# Shaping a minibinder against a PqqD family protein

The target was a PqqD family protein of the HPr-rel-A system from Nitrosomonadaceae, or possibly one domain of it: MSTHSFWQSNNFQTLLIEDWGDEYTVFQPDSGKTHYLNQMSMHILSFLNQHSASVFDISSHLGEQFEQNSDKEFQQNIQKILYHLDALGLIKKVK

The starting design was an 82-residue minibinder: DEDENYEPDLASIRRLLRRRADKIRTYADAKETFARLARLMLRGRLSDPAVIERRTEEAVDERVDFIREIYEEAERRRRRRQ

Predicted structure:
Amino acid sequence: MSTHSFWQSNNFQTLLIEDWGDEYTVFQPDSGKTHYLNQMSMHILSFLNQHSASVFDISSHLGEQFEQNSDKEFQQNIQKILYHLDALGLIKKVK
Amino acid sequence: DEDENYEPDLASIRRLLRRRADKIRTYADAKETFARLARLMLRGRLSDPAVIERRTEEAVDERVDFIREIYEEAERRRRRRQ
Repeated sequence: MSTHSFWQSNNFQTLLIEDWGDEYTVFQPDSGKTHYLNQMSMHILSFLNQHSASVFDISSHLGEQFEQNSDKEFQQNIQKILYHLDALGLIKKVK
Repeated sequence: DEDENYEPDLASIRRLLRRRADKIRTYADAKETFARLARLMLRGRLSDPAVIERRTEEAVDERVDFIREIYEEAERRRRRRQ
């Protein structure tokens, strides 16, 4: 039985993003908070703006983009990133 | 114009500039990085592009010493690595 949820970006269009080339600054105007995201975290956030997706969907997509095997360890790393983005209020679970 | 008294959060800008210290190789780098962060924060509170641009330039002009301090810190780090 899968314990994975489907995720989606939370109010992505309200975020203000500065692209430094190697990293991103994400500013949430409603809270006034700024966050630093690496390329993988930002790619996940952007993917979830276009797709409601599980960790499996994200892992498959990122495996192609970052030349990574979509194995269990990679999926666990992505799940940690998802929990972090959720804690920042940048993504939410889809019902 | 929606918030005439709003100023960019300098503590947050200092933290972010220090995170990017290895990328700040000239004073112009520090100035540009400051301006981009200030503009980003101003775009969160203001809607008129002309006002945002004016307020960004004012923030840069008002904070020359702050920007210089960050550049000098980055330069000191590079000298110690040699």

The site lay across the target's strands and their neighboring loops. The binder's second helix covered a hydrophobic patch formed by target Leu16, Ile17, Thr25 and Phe27, and reached along to Glu18 and Trp20. Its first helix faced target Tyr36 and a loop carrying Trp20 and the acidic Asp22 and Glu23.

All structures here were computed, and each outcome reflects a prediction about the interface rather than a measured affinity. Every variant was made from the running best and compared with it.

## The flanks of the site

The first variant carried G44I, in the second helix, where binder Gly44 only grazed target Leu16, Phe27 and Pro29. It scored below the starting design and was dropped. The isoleucine settled against target Leu16 and Phe27, but binder Leu37 lost its contact with target Thr25. Added bulk at this end of the helix may have shifted how the rest of it sat.

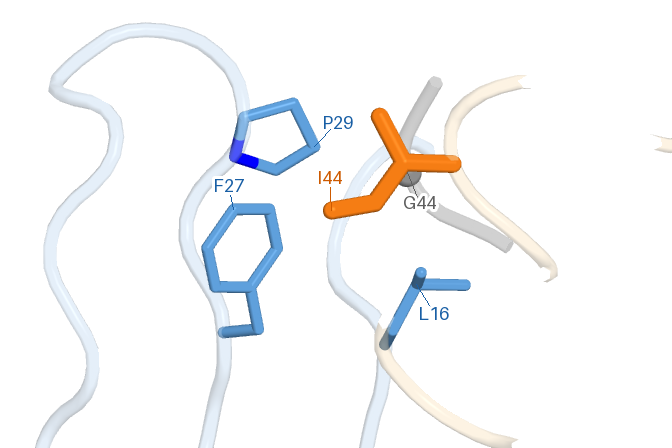
G44I beside target Leu16, Phe27 and Pro29, with the old residue in gray, the new side chain in orange and the target's residues in blue. Only one of the repeated predictions is pictured each time, with dashes for its possible hydrogen bonds; some don't hold up in repeat predictions, and the text doesn't count them.

In the first helix, R19L replaced an arginine that rested against target Tyr36. The predicted effect was positive, and this variant became the running best. Leu19 kept the Tyr36 contact, while binder Arg15 gained hydrogen bonds to the backbone and side chain of target Thr34, and binder Leu16 came against that same threonine. Binder Arg20 gave up its salt bridge to target Glu23. Leucine plausibly suited the aromatic ring better and let the helix settle toward Thr34.

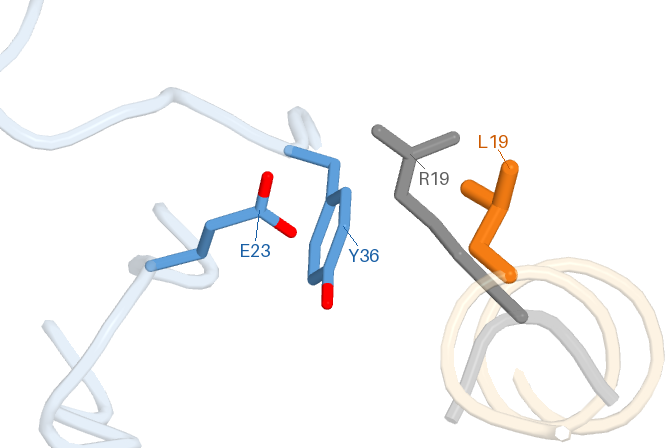
R19L with target Glu23 and Tyr36.

## The second helix and the surface around target Phe27

L40V shortened binder Leu40, which sat among target Leu16, Glu18, Thr25 and Phe27. The variant scored far below the running best, and the binder could no longer be placed on the target with confidence. Valine branches close to the backbone and favors helices less than leucine does, so it may have lacked reach while also weakening the helix.

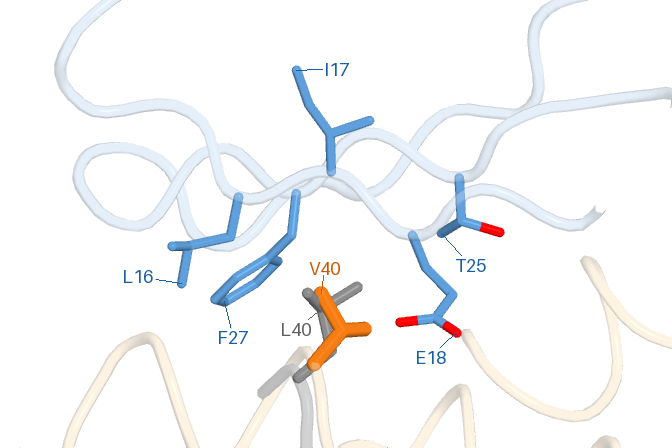
L40V among target Leu16, Ile17, Glu18, Thr25 and Phe27.

L40Y put an aromatic ring in place of the same leucine, facing the same patch. Its predicted effect was strongly negative, again with no reliable bound arrangement. Since both a smaller and a larger side chain fared badly, the patch probably called for something close to leucine's size and shape. Leu40 stayed.

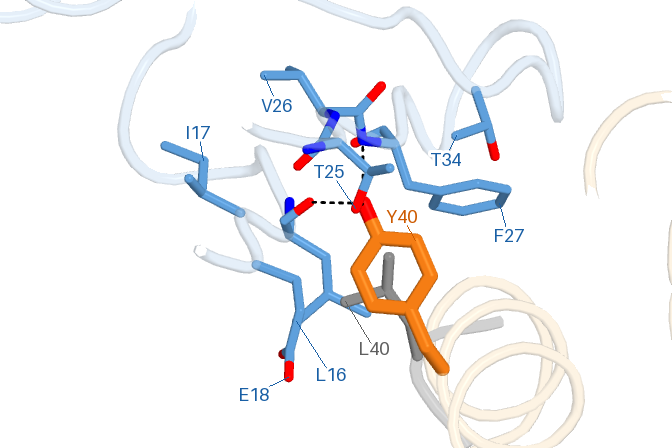
L40Y with nearby target residues, including Leu16, Thr25, Phe27 and Thr34.

G44I came up again, now alongside R19L, with Gly44 still just brushing target Leu16, Phe27 and Pro29. This time it scored far below the running best and gave no trustworthy model of the complex. Isoleucine had thus been unfavorable in both backgrounds, suggesting that the helix passed too close to the target here for a branched side chain.

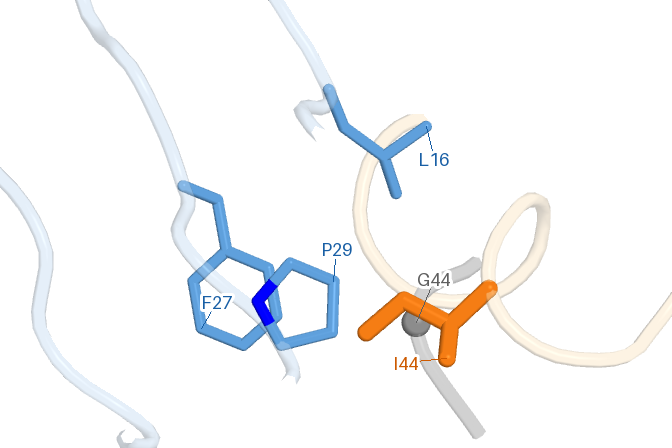
G44I in the R19L background, near target Leu16, Phe27 and Pro29.

R43E reversed the charge of binder Arg43, which leaned on target Leu16. The predicted effect was large and negative, and the binder's placement became uncertain. Arginine's long hydrocarbon stem can cover a hydrophobic neighbor, a job the shorter glutamate may have done poorly. Another negative charge may also have been unwelcome near an already acidic site.

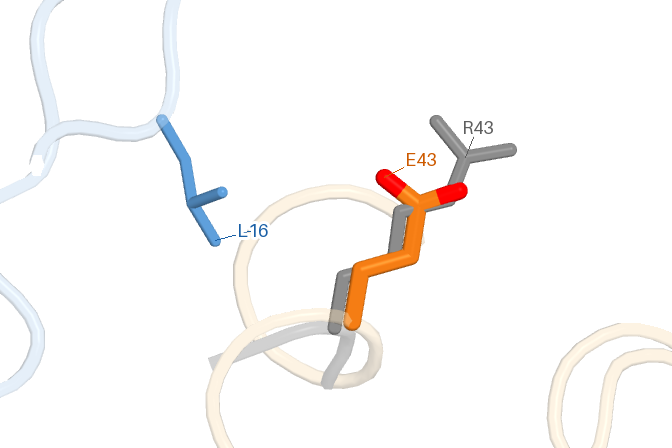
R43E next to target Leu16.

G44A added just a methyl group where the binder's glycine skimmed target Leu16, Phe27 and Pro29. This variant scored far below the running best. Alanine made contact with Phe27 and Pro29, and nothing was lost elsewhere, so the contacts did not explain the size of the drop. Taken with the isoleucine results, it suggested that position 44 was best left without a side chain.

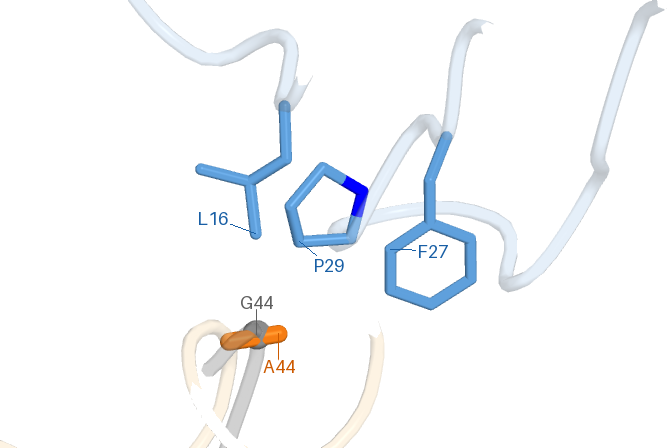
G44A facing target Leu16, Phe27 and Pro29.

M41A trimmed binder Met41, whose side chain lay against target Phe27. The effect was predicted to be strongly negative, and no dependable complex emerged. Methionine is flexible and fits well against aromatic rings, and alanine was probably too short to cover this one.

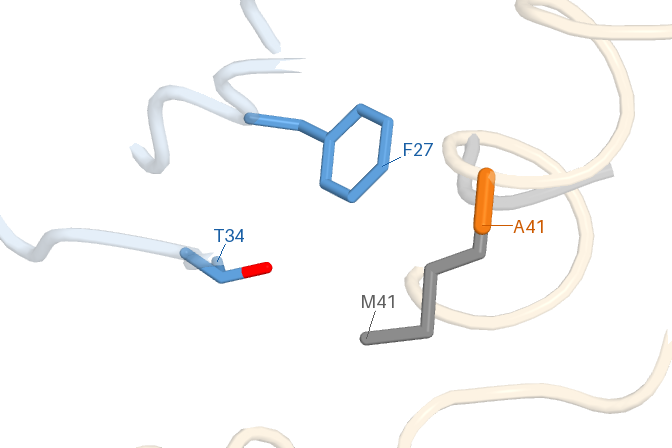
M41A with target Phe27 and Thr34.

A35I enlarged binder Ala35, a second-helix residue with no consistent contact with the target. The variant came in far below the running best. Isoleucine made no consistent contact either, leaving the interface with no explanation to offer. The larger, branched residue may have disturbed the binder's own fold.

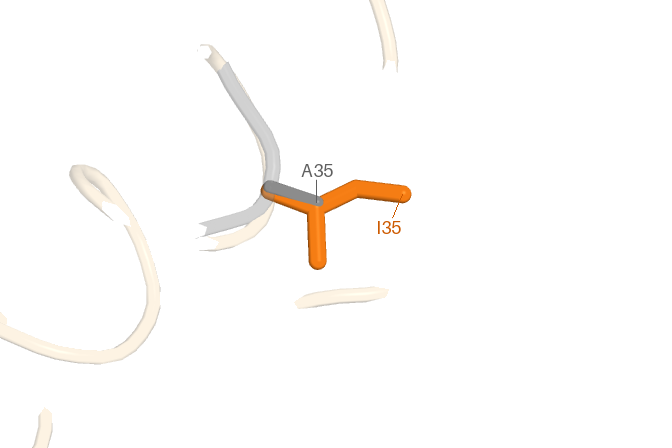
A35I, with no target residue close enough to be drawn.

R45Y changed binder Arg45, which likewise had no regular partner on the target. It scored above the running best and was carried forward with R19L. Tyr45 lay against target Phe27 and Pro29 and formed a hydrogen bond to the Pro29 backbone. Aromatic rings pair well with both phenylalanine and proline, so the tyrosine likely extended the hydrophobic interface while adding a polar anchor at its edge.

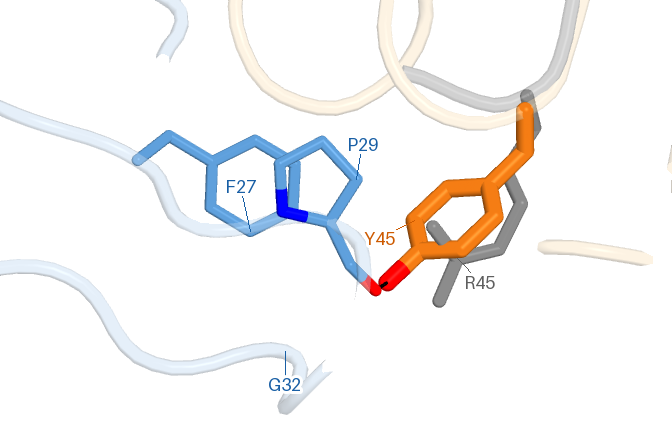
R45Y beside target Phe27, Pro29 and Gly32.

## Around target Trp20 and its acidic neighbors

R20Q removed the charge from binder Arg20 in the first helix. That arginine touched target Trp20 and Tyr36, hydrogen-bonded to Tyr36 and formed a salt bridge with target Asp22. The predicted effect was strongly negative, with no convincing placement of the binder. Glutamine can make hydrogen bonds, but it is shorter and neutral, so losing the pairing with Asp22 was a likely cause.

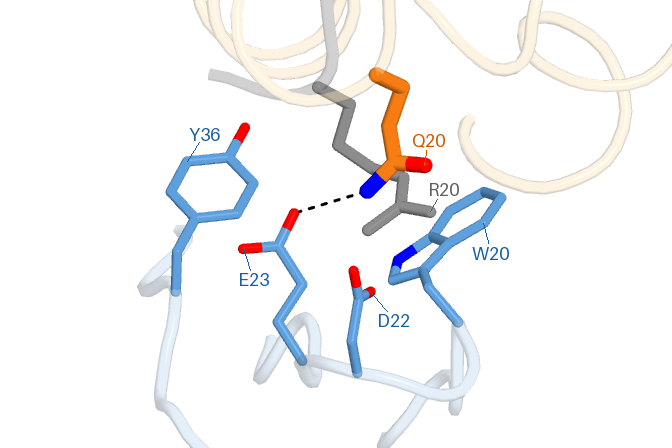
R20Q with target Trp20, Asp22, Glu23 and Tyr36.

R36P altered the second helix, where binder Arg36 lay along target Glu18 and Trp20, made a salt bridge with Glu18 and hydrogen-bonded to the backbone of target Asp19. The variant scored far below the running best. Proline still touched Glu18 and Trp20 but made neither polar interaction. Binder Arg15 also lost its hydrogen bond to the side chain of target Thr34, and binder Leu40 parted from Glu18. Proline tends to distort helices, so the cost could have come from the backbone, the missing arginine or both.

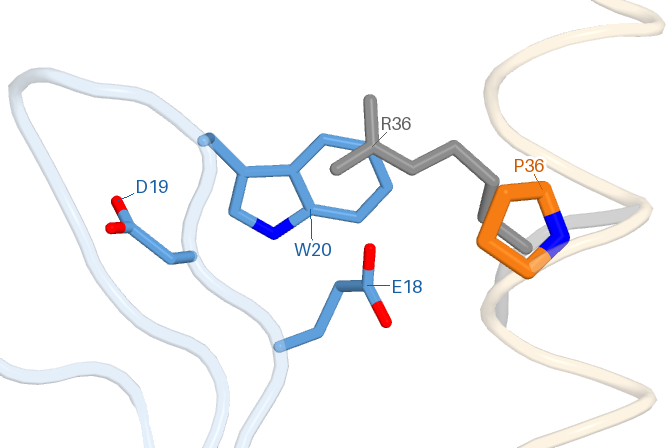
R36P opposite target Glu18, Asp19 and Trp20.

## The first helix along target Thr34 and Tyr36

L16I swapped binder Leu16, which contacted target Thr25, Thr34 and Tyr36, for its isomer. The predicted effect was positive, and L16I joined R19L+R45Y in the running best. Ile16 kept Thr34 and Tyr36 but no longer reached Thr25. Binder Met41 gained a contact with target Thr34, while binder Arg15 lost its hydrogen bond to that threonine's side chain. Moving the branch point may have let the two helices fit more snugly around Thr34, though this mix of gains and losses did not settle the reason.

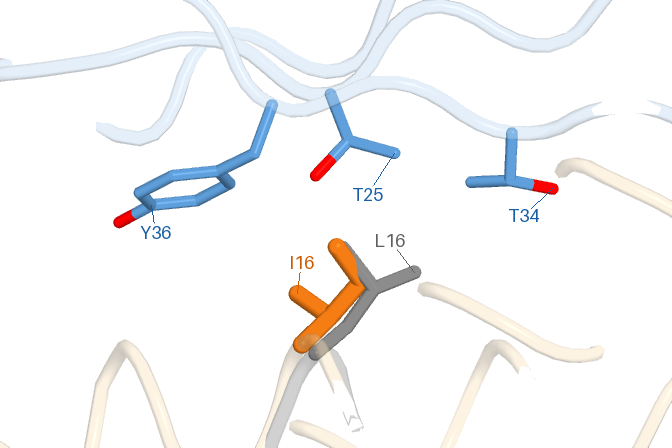
L16I among target Thr25, Thr34 and Tyr36.

R20Y placed a tyrosine where binder Arg20 still touched target Trp20, hydrogen-bonded to Tyr36 and paired with Asp22. It scored far below the new running best, and the modelled complex was too uncertain to interpret. A ring might seem a natural match for two aromatic neighbors, but it apparently could not stand in for arginine's charge and flexible reach.

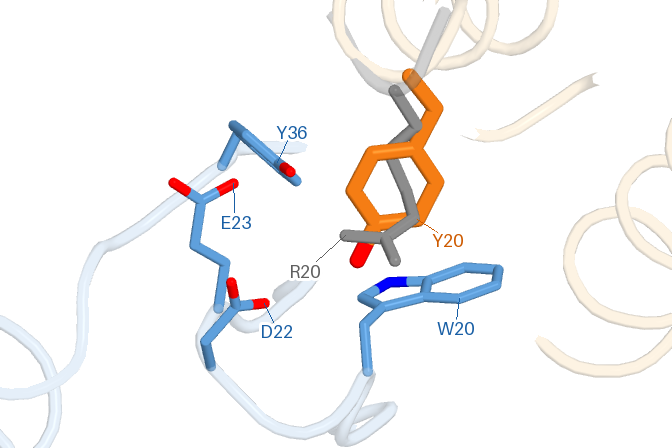
R20Y near target Trp20, Asp22, Glu23 and Tyr36.

R20Q was then repeated with Ile16 present, replacing the same arginine between target Trp20, Asp22 and Tyr36. Once more the predicted effect was large and negative. This time the contacts could be read: glutamine still touched Trp20 and hydrogen-bonded to Tyr36, but it lacked the Asp22 salt bridge and the packing against Tyr36. Binder Met41 also lost target Thr34. Keeping the hydrogen bond seemed insufficient without arginine's charge and length.

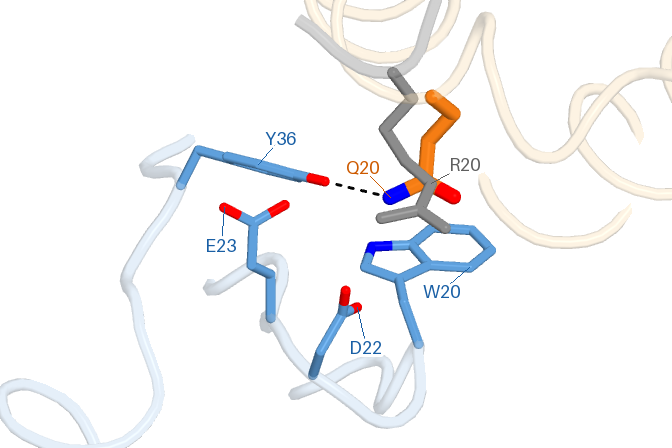
R20Q in the background containing L16I, with target Trp20, Asp22, Glu23 and Tyr36.

R20F offered a purely hydrophobic ring to the arginine's partners, target Trp20, Asp22 and Tyr36. The variant fell far below the running best and yielded no reliable binding geometry. Glutamine, tyrosine and phenylalanine differ in shape and polarity but all lack a positive charge, which pointed to the salt bridge as an important part of what Arg20 supplied.

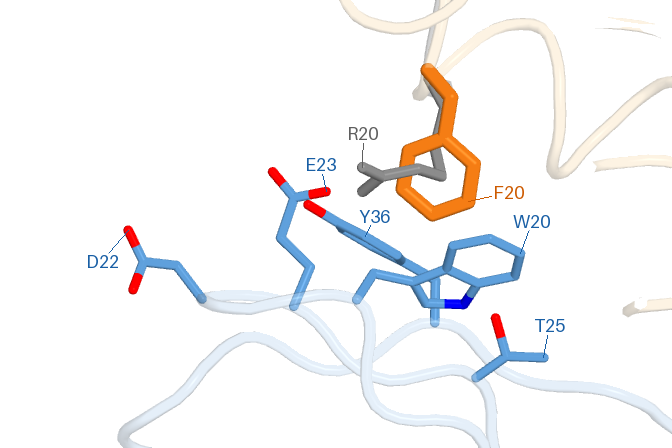
R20F with target Trp20, Asp22, Glu23, Thr25 and Tyr36.

I16P put proline into the first helix, where binder Ile16 rested on target Thr34 and Tyr36. The predicted effect was strongly negative, so isoleucine stayed. Pro16 touched only Thr34, and both the backbone hydrogen bond from binder Arg15 and the contact from binder Met41 to that threonine disappeared. Binder Arg20 regained its salt bridge to target Glu23, which did not compensate. Proline probably distorted the helix and loosened the fit around Thr34.

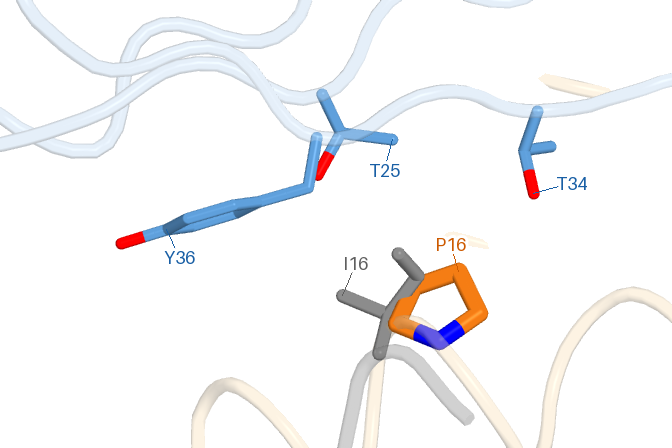
I16P beside target Thr25, Thr34 and Tyr36.

## The interface as a whole

The best design overall was L16I+R19L+R45Y, which scored far above the starting design and had a confidently predicted interface.

Its sequence was: DEDENYEPDLASIRRILRLRADKIRTYADAKETFARLARLMLRGYLSDPAVIERRTEEAVDERVDFIREIYEEAERRRRRRQ

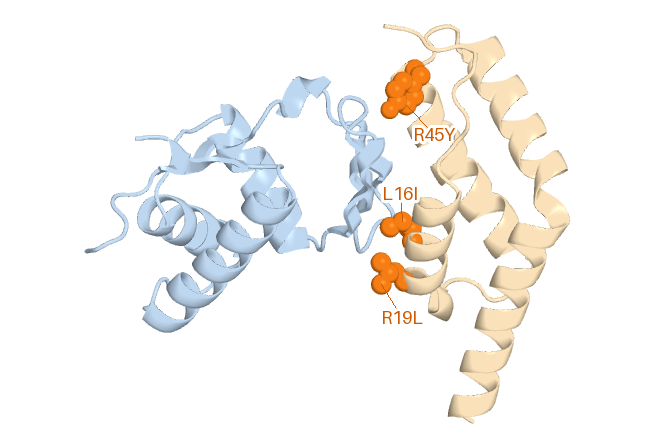
The whole final complex, with the target in pale blue, the binder in pale orange and the side chains from L16I+R19L+R45Y as orange spheres.

Against this target, the predictions favored a closely fitted hydrophobic surface over the strands. On the binder's second helix, that meant leucine at 40 between target Leu16, Thr25 and Phe27, the long side chain of Met41 against Phe27, and tyrosine at 45 reaching target Pro29. On the first helix, it meant isoleucine at 16 against target Thr34 and Tyr36, and leucine at 19 against Tyr36.

They also favored long, positively charged side chains at the acidic edge: binder Arg20 paired with target Asp22 and binder Arg36 with target Glu18, each also lying against target Trp20. Binder Arg43, resting on target Leu16, was preferred to glutamate. In the final model, binder Lys23 added a salt bridge to Asp22, binder Arg15 bonded to the Thr34 backbone, and binder Thr33 and Leu37 helped cover Trp20, though none of these four was varied.

The predictions argued against neutral replacements for binder Arg20, a negative charge at 43, resizing Leu40, shortening Met41, adding bulk at Gly44 or Ala35, and putting proline into either helix at the interface.